Mutating an antibody Fv against a Flavobacteriaceae XRE-family helix-turn-helix domain

The target was the XRE-family helix-turn-helix domain of a DNA-binding transcriptional regulator from Flavobacteriaceae.

Target sequence: MRMQYNRIKSVLEEKEISQKKLSDLMGVSVVTINYWCNQKSQPSIRTLFEISKILEVTPDQLINNKIG

Starting binder, numbered sequentially along each chain: VH: QVQLVQSGAEVKKPGASVKVSCKASGYTDDDYQIHWVRQAPGQGLEWIGKIEILDGSTHFNQKFEDRATLTVDRSTSTVYMELSSLRSEDTAVYYCAKSDFSSMDYWGQGTTVTVSS VL: DIQMTQSPSSLSASVGDRVTITCRTSGNIKGLLAWYQQKPGKAPKLLIYNADSLEDAVPSRFSGSGSGTDYTLTISSLQPEDFATYYCQHAFGPLWTFGGGTKVEIK

In silico complex, binder last:
């Protein structure tokens, strides 16, 4: 299991938004969204800000501040 | 550094097809998109479509959906754009551009395609 | 399908002038808008992403603003090297669209 750097999966669950719905809203494949949610890859900081605008959260809410 | 290098200029007759390559270099992960944009002489930029490198999925401007094909060879980091049933109005410079999903920050040098009888 | 209207289509200005270019969209794009500069014979160059974020190495005289359906690019003090055509482009959803372009000529 990979280190949990981003909180995208958690925020999607809190907002009751599916990974497919985020895929449609961003125009990004659901495979890429799944990779972010499972920490197989990370979005760029610029993309994280885009996700925050779409999910109506602040960018800091998409970052796991307990990495240690 | 990311660089996009496109194949050379093409001269085609109406009804033919053209296949333009776009090779990405500068080691990166496979979670990006390659977009294709064209510009006819004296005209603005026109978005053609995109390909997701990770799974090969594509989206196209409706105008090109029936004639354009995008493919990727992950082993060489090369994307191909094929446009069929060429017409004189397809004469343009064709650009590939890399996107990290929010904007197109790296662009190829462009490939001139000329369609004339 | 979100349509984009960019204005003006062309303008002439003097070195040192403030230049404003506008882009209006047919639907709310949530600030997912980019601005590009293109000089003759060259590929476009990204200036602004996410409406107001300046791309690396772009001079601070360039700025972007706007939300919803109305967006602007401002050049606070026009320089001779800013002779170019400028395009807006939305990145909301799977299908992207460019504005019609604004040609900026320096007197």
């Amino acid at each position: 299991m990979r280190m949990q750097y981003n909180r995208i999966k958690s925020v999607l669950e809190e907002k009751e938004i599916s990974q497919k719905k985020l895929s449609d809203l961003m125009g990004v494949s659901v495979v890429t969204i799944n990779y972010w949610c499972n920490q197989k890859s990370q979005p760029s900081i610029r993309t994280l800000f885009e996700i925050s605008k779409i999910l109506e959260v602040t960018p800091d809410q998409l970052i796991n501040n307990k990495i240690g | 550094q990311v660089q996009l290098v496109q194949s050379g200029a093409e001269v085609k007759k109406p009804g033919a097809s053209v296949k333009v390559s776009c090779k990405a270099s500068g080691y990166t992960d496979d979670d990006y998109q390659i977009h294709w944009v064209r510009q006819a002489p004296g005209q603005g930029l026109e978005w053609i479509g995109k390909i997701e490198i990770l799974d090969g999925s594509t989206h196209f401007n409706q105008k090109f959906e029936d004639r354009a094909t995008l493919t990727v060879d992950r082993s060489t980091s090369t994307v191909y754009m094929e446009l069929s049933s060429l017409r004189s109005e397809d004469t343009a410079v064709y650009y590939c551009a890399k996107s990290d999903f929010s904007s197109m920050d790296y662009w190829g040098q462009g490939t001139t395609v000329t369609v004339s009888s | 399908d979100i349509q984009m209207t960019q204005s003006p289509s062309s303008l002439s200005a003097s070195v040192g002038d403030r230049v404003t270019i506008t882009c209006r969209t047919s639907g709310n794009i949530k600030g997912l808008l980019a601005w590009y500069q293109q000089k003759p014979g060259k590929a476009p160059k990204l200036l602004i992403y996410n409406a107001d974020s300046l791309e690396d190495a772009v001079p601070s005289r360039f700025s972007g603003s706007g939300s919803g359906t109305d967006y602007t690019l401002t050049i606070s003090s026009l320089q001779p090297e800013d002779f170019a055509t400028y395009y807006c482009q939305h990145a909301f959803g799977p299908l992207w669209t460019f504005g019609g372009g604004t040609k900026v000529e320096i007197k």

All structures here were computed, and every binding outcome is a prediction drawn from them rather than a measurement.

Carrying heavy D100E, the binder was predicted to bind about as well as the starting design. Heavy Asp100, in CDR-H3, had hydrogen bonded to target Ser44 and Thr47 and rested against Arg46. The longer glutamate still bonded to Ser44 and Thr47 but left Arg46, while neighboring heavy Phe101 traded target Thr32 and Trp36 for Met26, Glu50 and Ile54. Contacts seemed to be rearranged without net benefit, and the starting design remained the baseline.

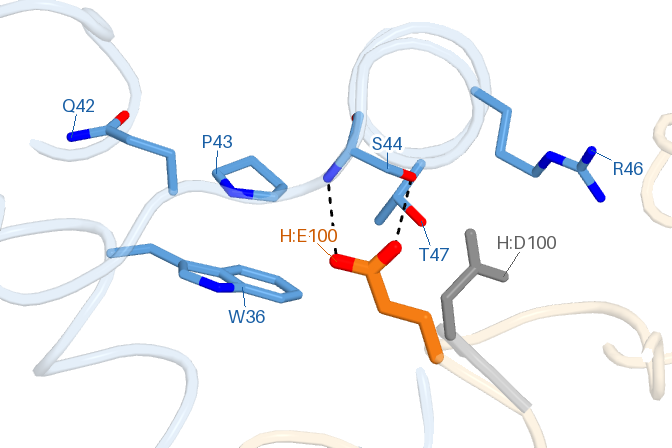
Heavy D100E near target Ser44, Arg46 and Thr47, with the old side chain gray, the new one orange and target residues blue. Dashes in these pictures mark polar contacts in a single prediction; a bond that most other predictions lack is treated as absent in the text.

Per the model, heavy D31Q probably boosted affinity by a large margin. The aspartate in CDR-H1 had bonded only to target Ser41. Glutamine kept that bond, added hydrogen bonds to target Trp36 and the Gln42 backbone, and lay against Thr32 and Trp36. It reaches farther than aspartate, and its amide can donate hydrogen bonds as well as accept them, which likely suited this patch. This mutant became the baseline.

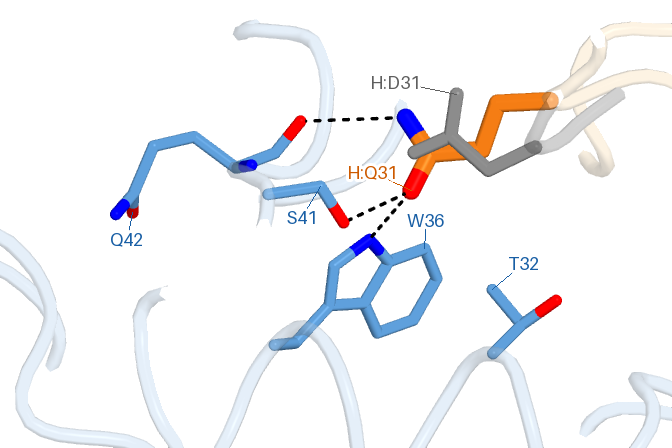
Heavy D31Q with target Thr32, Trp36, Ser41 and Gln42.

Against the target, the light K30E + light L32Q mutant was predicted to perform far worse than the baseline. In CDR-L1, light Lys30 had formed a salt bridge with target Glu56 and a hydrogen bond to the Ile54 backbone, while light Leu32 nestled against target Glu50, Lys53 and Ile54. The mutant docked differently, with light Glu30 at target Gln19 and Lys20 and light Gln32 at target Lys9. Reversing a charge beside an acid and making a hydrophobic contact polar could each have disfavored the original site, but their effects could not be separated. Neither mutation was kept.

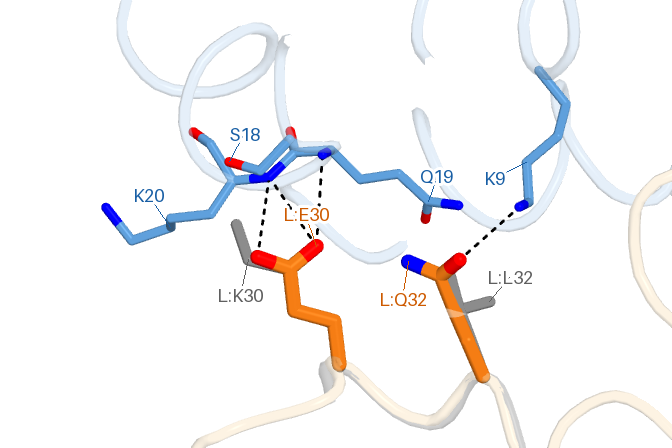
Light K30E + light L32Q near target Lys9, Gln19 and Lys20, with the old binder overlaid on the mutant's pose.

With heavy H59W, the binder was expected to grip the target better. Heavy His59, in CDR-H2, had made no lasting contact, whereas tryptophan lay across target Gly27, Val28 and Ser29. Its broad ring probably covered a stretch of loop that histidine could not, helped by the absence of a side chain on Gly27. The mutation joined heavy D31Q in the baseline.

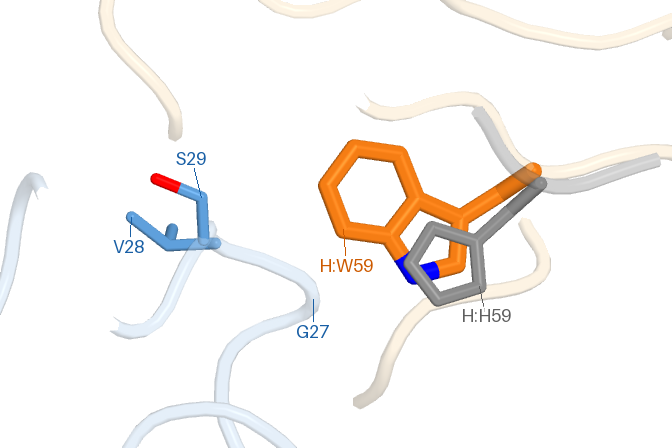
Heavy H59W with target Gly27, Val28 and Ser29.

Carrying light L32Y, the binder was severely impaired in predicted binding relative to the baseline. Tyrosine touched target Glu50, Lys53 and Ile54, as leucine had, and added a hydrogen bond to the Glu50 backbone. Heavy Ser103 also gained a bond to target Arg46. However, light Lys30 lost its bond to target Ile54, light Asn50 left target Lys53, and heavy Phe101 left target Thr47. The ring may have been too bulky to sit against this helix without displacing its neighbors, and leucine stayed.

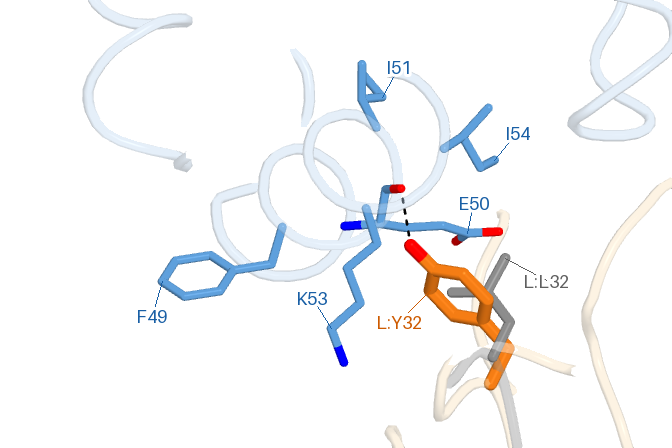
Light L32Y with target Glu50, Lys53 and Ile54.

Per the model, heavy W59S + heavy F101Y probably lowered affinity sharply. Serine gave up the tryptophan's hold on the target loop from Gly27 to Ser29. In CDR-H3, heavy Phe101 had sat against target Val28, Trp36 and Thr47, and tyrosine kept only Val28 and Trp36. Heavy Glu52 also lost a hydrogen bond to target Ser29. Uncovering the loop, adding a hydroxyl to a largely nonpolar site, or both could have been responsible. The baseline stood.

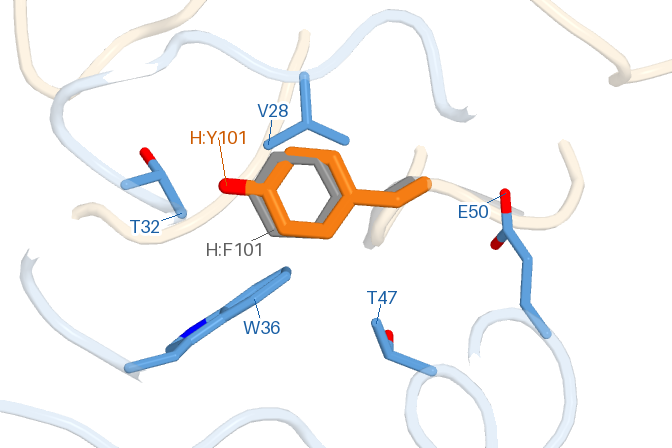
Heavy F101Y with target Val28, Trp36 and Thr47.

Against the target, the heavy W59V mutant performed worse than the baseline in the prediction. Valine made no stable contact where tryptophan had covered target Gly27, Val28 and Ser29, and heavy Phe101 slipped off target Thr47. Hydrophobic character alone was apparently insufficient, since the side chain also needed the size to reach the loop. Tryptophan was retained.

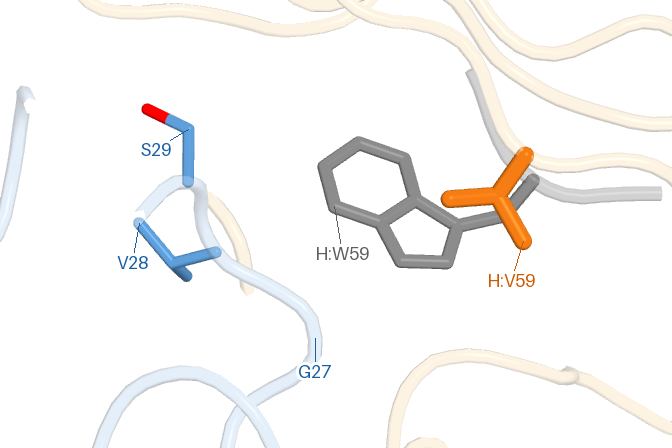
Heavy W59V with target Gly27, Val28 and Ser29.

With heavy E52D + heavy F101V, the modeled binder gripped the target far worse. Heavy Glu52, in CDR-H2, had hydrogen bonded to target Thr32 and to both the side chain and backbone of Ser29. Of those bonds, the shorter aspartate kept only the backbone one. Heavy Val101 stayed against target Val28 and Thr47 and picked up Met26 and Glu50, but lost Trp36. Both mutations shortened a side chain at the interface, so this mutant alone could not show which mattered more. Both were dropped.

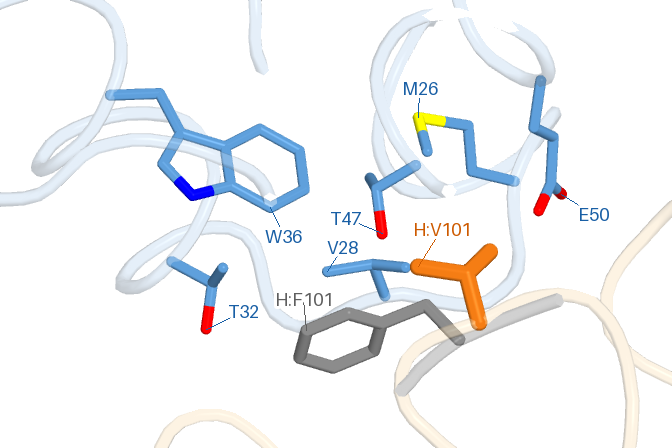
Heavy F101V with target Met26, Val28, Trp36, Thr47 and Glu50.

Carrying heavy E52T + heavy D100L, the binder was computed to bind much more weakly than the baseline. Heavy Thr52 only grazed target Ser29, with none of the glutamate's hydrogen bonds. Heavy Leu100 only brushed target Thr47, where aspartate had bonded to Ser44 and Thr47. Heavy Trp59 also lost much of its contact with the loop. Removing polar anchors from separate parts of the interface, with little in return, probably explained the decline, and the baseline was unchanged.

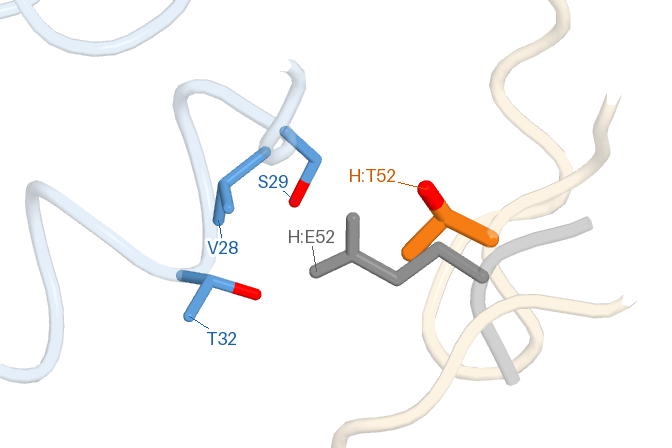
Heavy E52T with target Val28, Ser29 and Thr32.

Per the model, heavy E52D alone probably lowered affinity a great deal. Aspartate still touched target Ser29 but made none of the glutamate's hydrogen bonds to Ser29 or Thr32. Farther away, heavy Phe101 lost target Thr47 and light Lys30 lost its bond to target Ile54. Because the charge was the same and only a methylene group was removed, reach appeared to be the requirement here. Even a conservative substitution can be costly when hydrogen bonds depend on exact distance. Glutamate stayed.

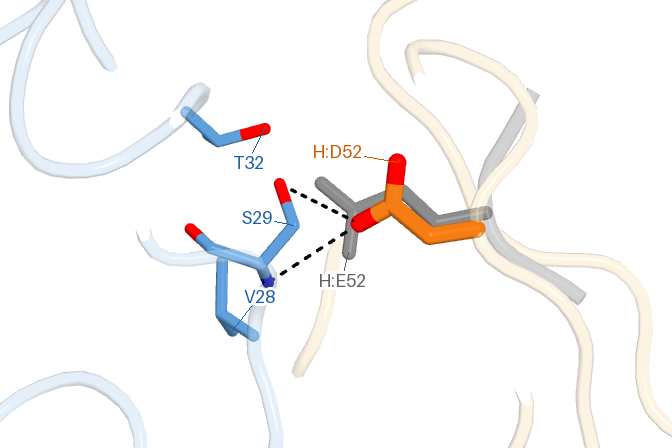
Heavy E52D with target Val28, Ser29 and Thr32.

Against the target, the heavy F101W mutant was predicted to fare far worse than the baseline. Tryptophan kept the phenylalanine's contacts with target Val28, Trp36 and Thr47 and added Thr32. The losses fell on the other chain, where light Lys30 and light Gly93 gave up hydrogen bonds to the backbones of target Ile54 and Leu25, respectively. The larger ring may have wedged the target away from the light chain, outweighing any local gain. It was not carried forward.

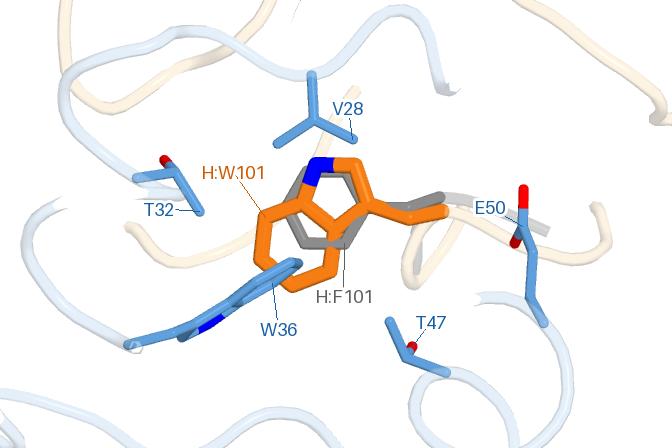
Heavy F101W with target Val28, Thr32, Trp36 and Thr47.

With light N50S, the binder was expected to grip the target about the same. Light Asn50, in CDR-L2, had leaned on target Lys53. Serine instead hydrogen bonded to target Glu50 and, through its own backbone, to Lys53, while light Leu32 lost touch with that lysine. The gains and losses seemed to cancel, and the baseline kept asparagine.

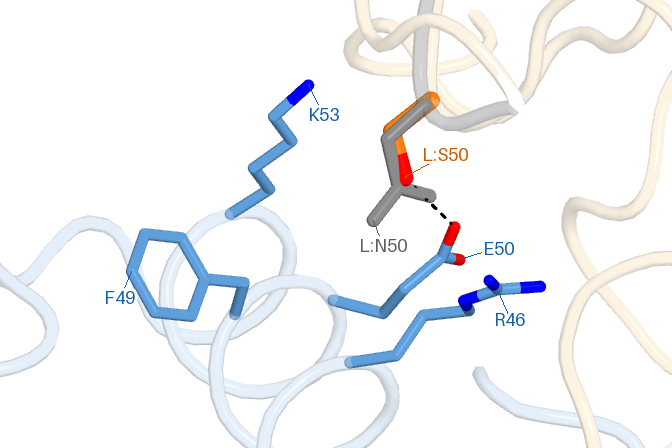
Light N50S with target Arg46, Phe49, Glu50 and Lys53.

Carrying light G31W, the binder was impaired in predicted binding. Light Gly31, in CDR-L1, had scarcely met target Lys53. Tryptophan pressed against it, but light Asn50 lost its own contact with that lysine, and light Lys30 lost its bond to target Ile54. The added bulk appeared to compete with existing contacts more than it extended the interface, so glycine remained.

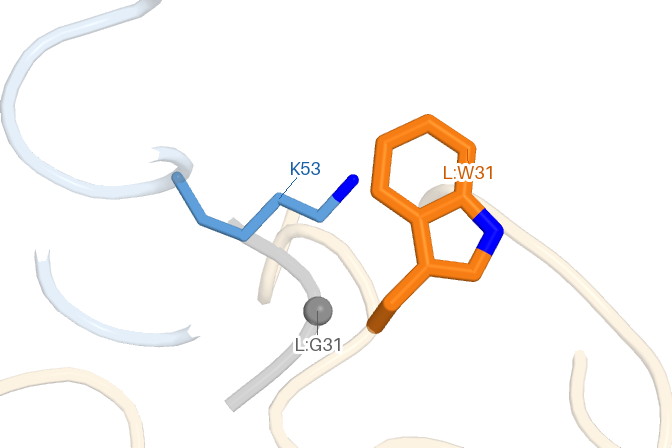
Light G31W with target Lys53.

Per the model, heavy F101V alone probably lowered affinity. Valine kept target Thr47 and found Met26 and Glu50, but gave up the phenylalanine's contacts with Val28 and Trp36. The backbone of heavy Asp100 also lost its bond to target Thr47. Together with the tryptophan mutant, this suggested a site fitted to a phenyl ring, with valine too small and tryptophan too large. Phenylalanine was kept.

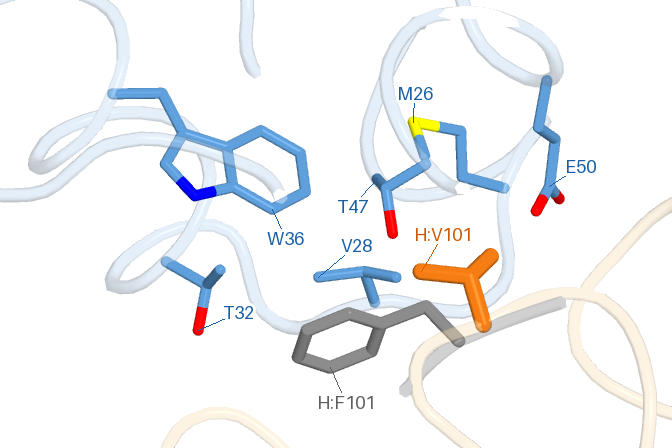
Heavy F101V with target Met26, Val28, Trp36, Thr47 and Glu50.

Against the target, the heavy E52Y mutant was computed to perform far worse than the baseline. Tyrosine rested on target Val28 in place of the glutamate's bonds to Ser29 and Thr32, and the binder shifted. Heavy Gln31 lost its bond to target Ser41 and reached Pro43 and Ser44, heavy Asp29 paired with target Arg46, and heavy Lys50 and heavy Leu54 let go of target Gly27 and Tyr35. The rigid ring probably could not fit where the flexible acid had. The baseline stood.

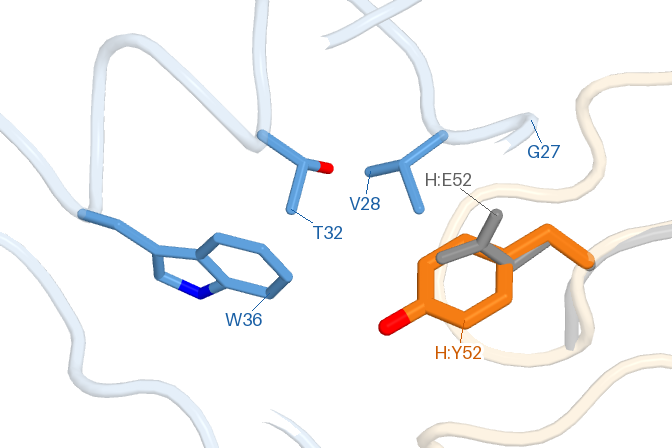
Heavy E52Y near target Gly27, Val28, Thr32 and Trp36, with the old binder overlaid on the mutant's pose.

With heavy D100E + light W96V, the binder was predicted to grip the target better. Heavy Glu100 kept the backbone bond to target Thr47 but not the bond to Ser44. Light position 96, in CDR-L3, had no persistent target contact as either tryptophan or valine. Elsewhere, heavy Ser102 and the backbone of heavy Phe101 gained hydrogen bonds to target Glu50, and light Lys30 settled against target Ile54, although heavy Glu52 lost its bond to the target Ser29 side chain. A smaller light residue may have let CDR-H3 reposition, but the contacts did not establish this. Heavy D100E had been neutral in the starting design and light W96V was never tried alone, so the credit belonged to the pair, which entered the baseline.

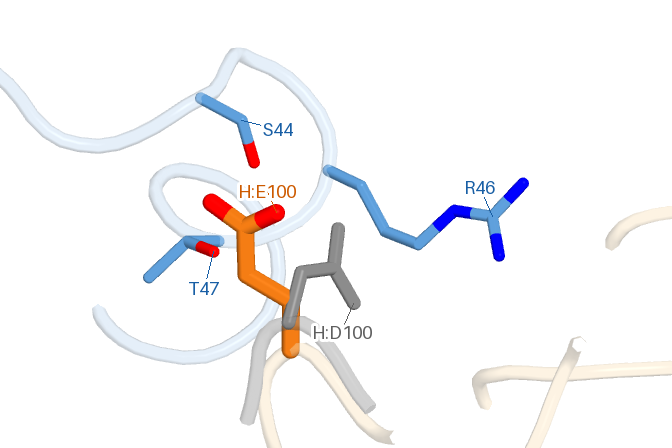
Heavy D100E with target Ser44, Arg46 and Thr47.

The best design overall carried heavy D31Q + heavy H59W + heavy D100E + light W96V. It was predicted to bind far better than the starting design, and its interface was modeled with confidence.

Final binder: VH: QVQLVQSGAEVKKPGASVKVSCKASGYTDDQYQIHWVRQAPGQGLEWIGKIEILDGSTWFNQKFEDRATLTVDRSTSTVYMELSSLRSEDTAVYYCAKSEFSSMDYWGQGTTVTVSS VL: DIQMTQSPSSLSASVGDRVTITCRTSGNIKGLLAWYQQKPGKAPKLLIYNADSLEDAVPSRFSGSGSGTDYTLTISSLQPEDFATYYCQHAFGPLVTFGGGTKVEIK

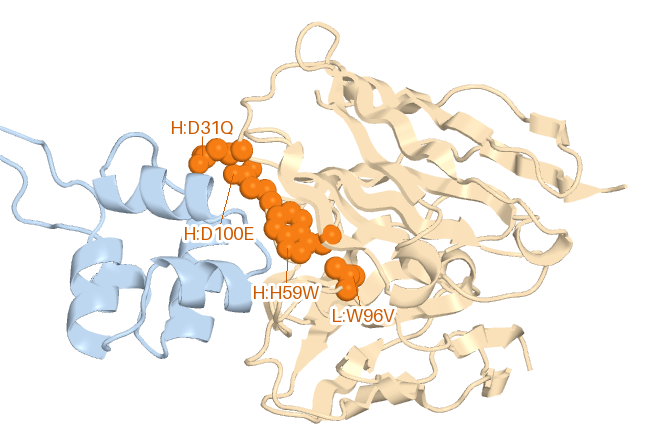
The final complex, with the target pale blue, the binder pale orange and side chains that differ from the start shown as orange spheres.

On the heavy chain, the predictions favored glutamine at 31 to bond with target Trp36, Ser41 and Gln42, and tryptophan at 59 to cover the target loop from Gly27 to Ser29. They favored glutamate at heavy 52, long enough to reach both target Thr32 and the Ser29 backbone, and phenylalanine at heavy 101 against target Val28, Trp36 and Thr47. Either acid served at heavy 100, with the best result coming from glutamate paired with light Val96.

On the light chain, the predictions favored retaining lysine at 30 beside target Glu56, glycine at 31, and leucine at 32 against the target helix bearing Glu50, Lys53 and Ile54. Light 50 accepted asparagine or serine. They disfavored added aromatic bulk at light 31 or 32, the combined loss of light Lys30 and light Leu32, a short side chain at heavy 59, a shorter or aromatic one at heavy 52, and resizing heavy Phe101 in either direction. Larger side chains tended to improve predicted binding where they reached more of the target while leaving neighboring contacts intact.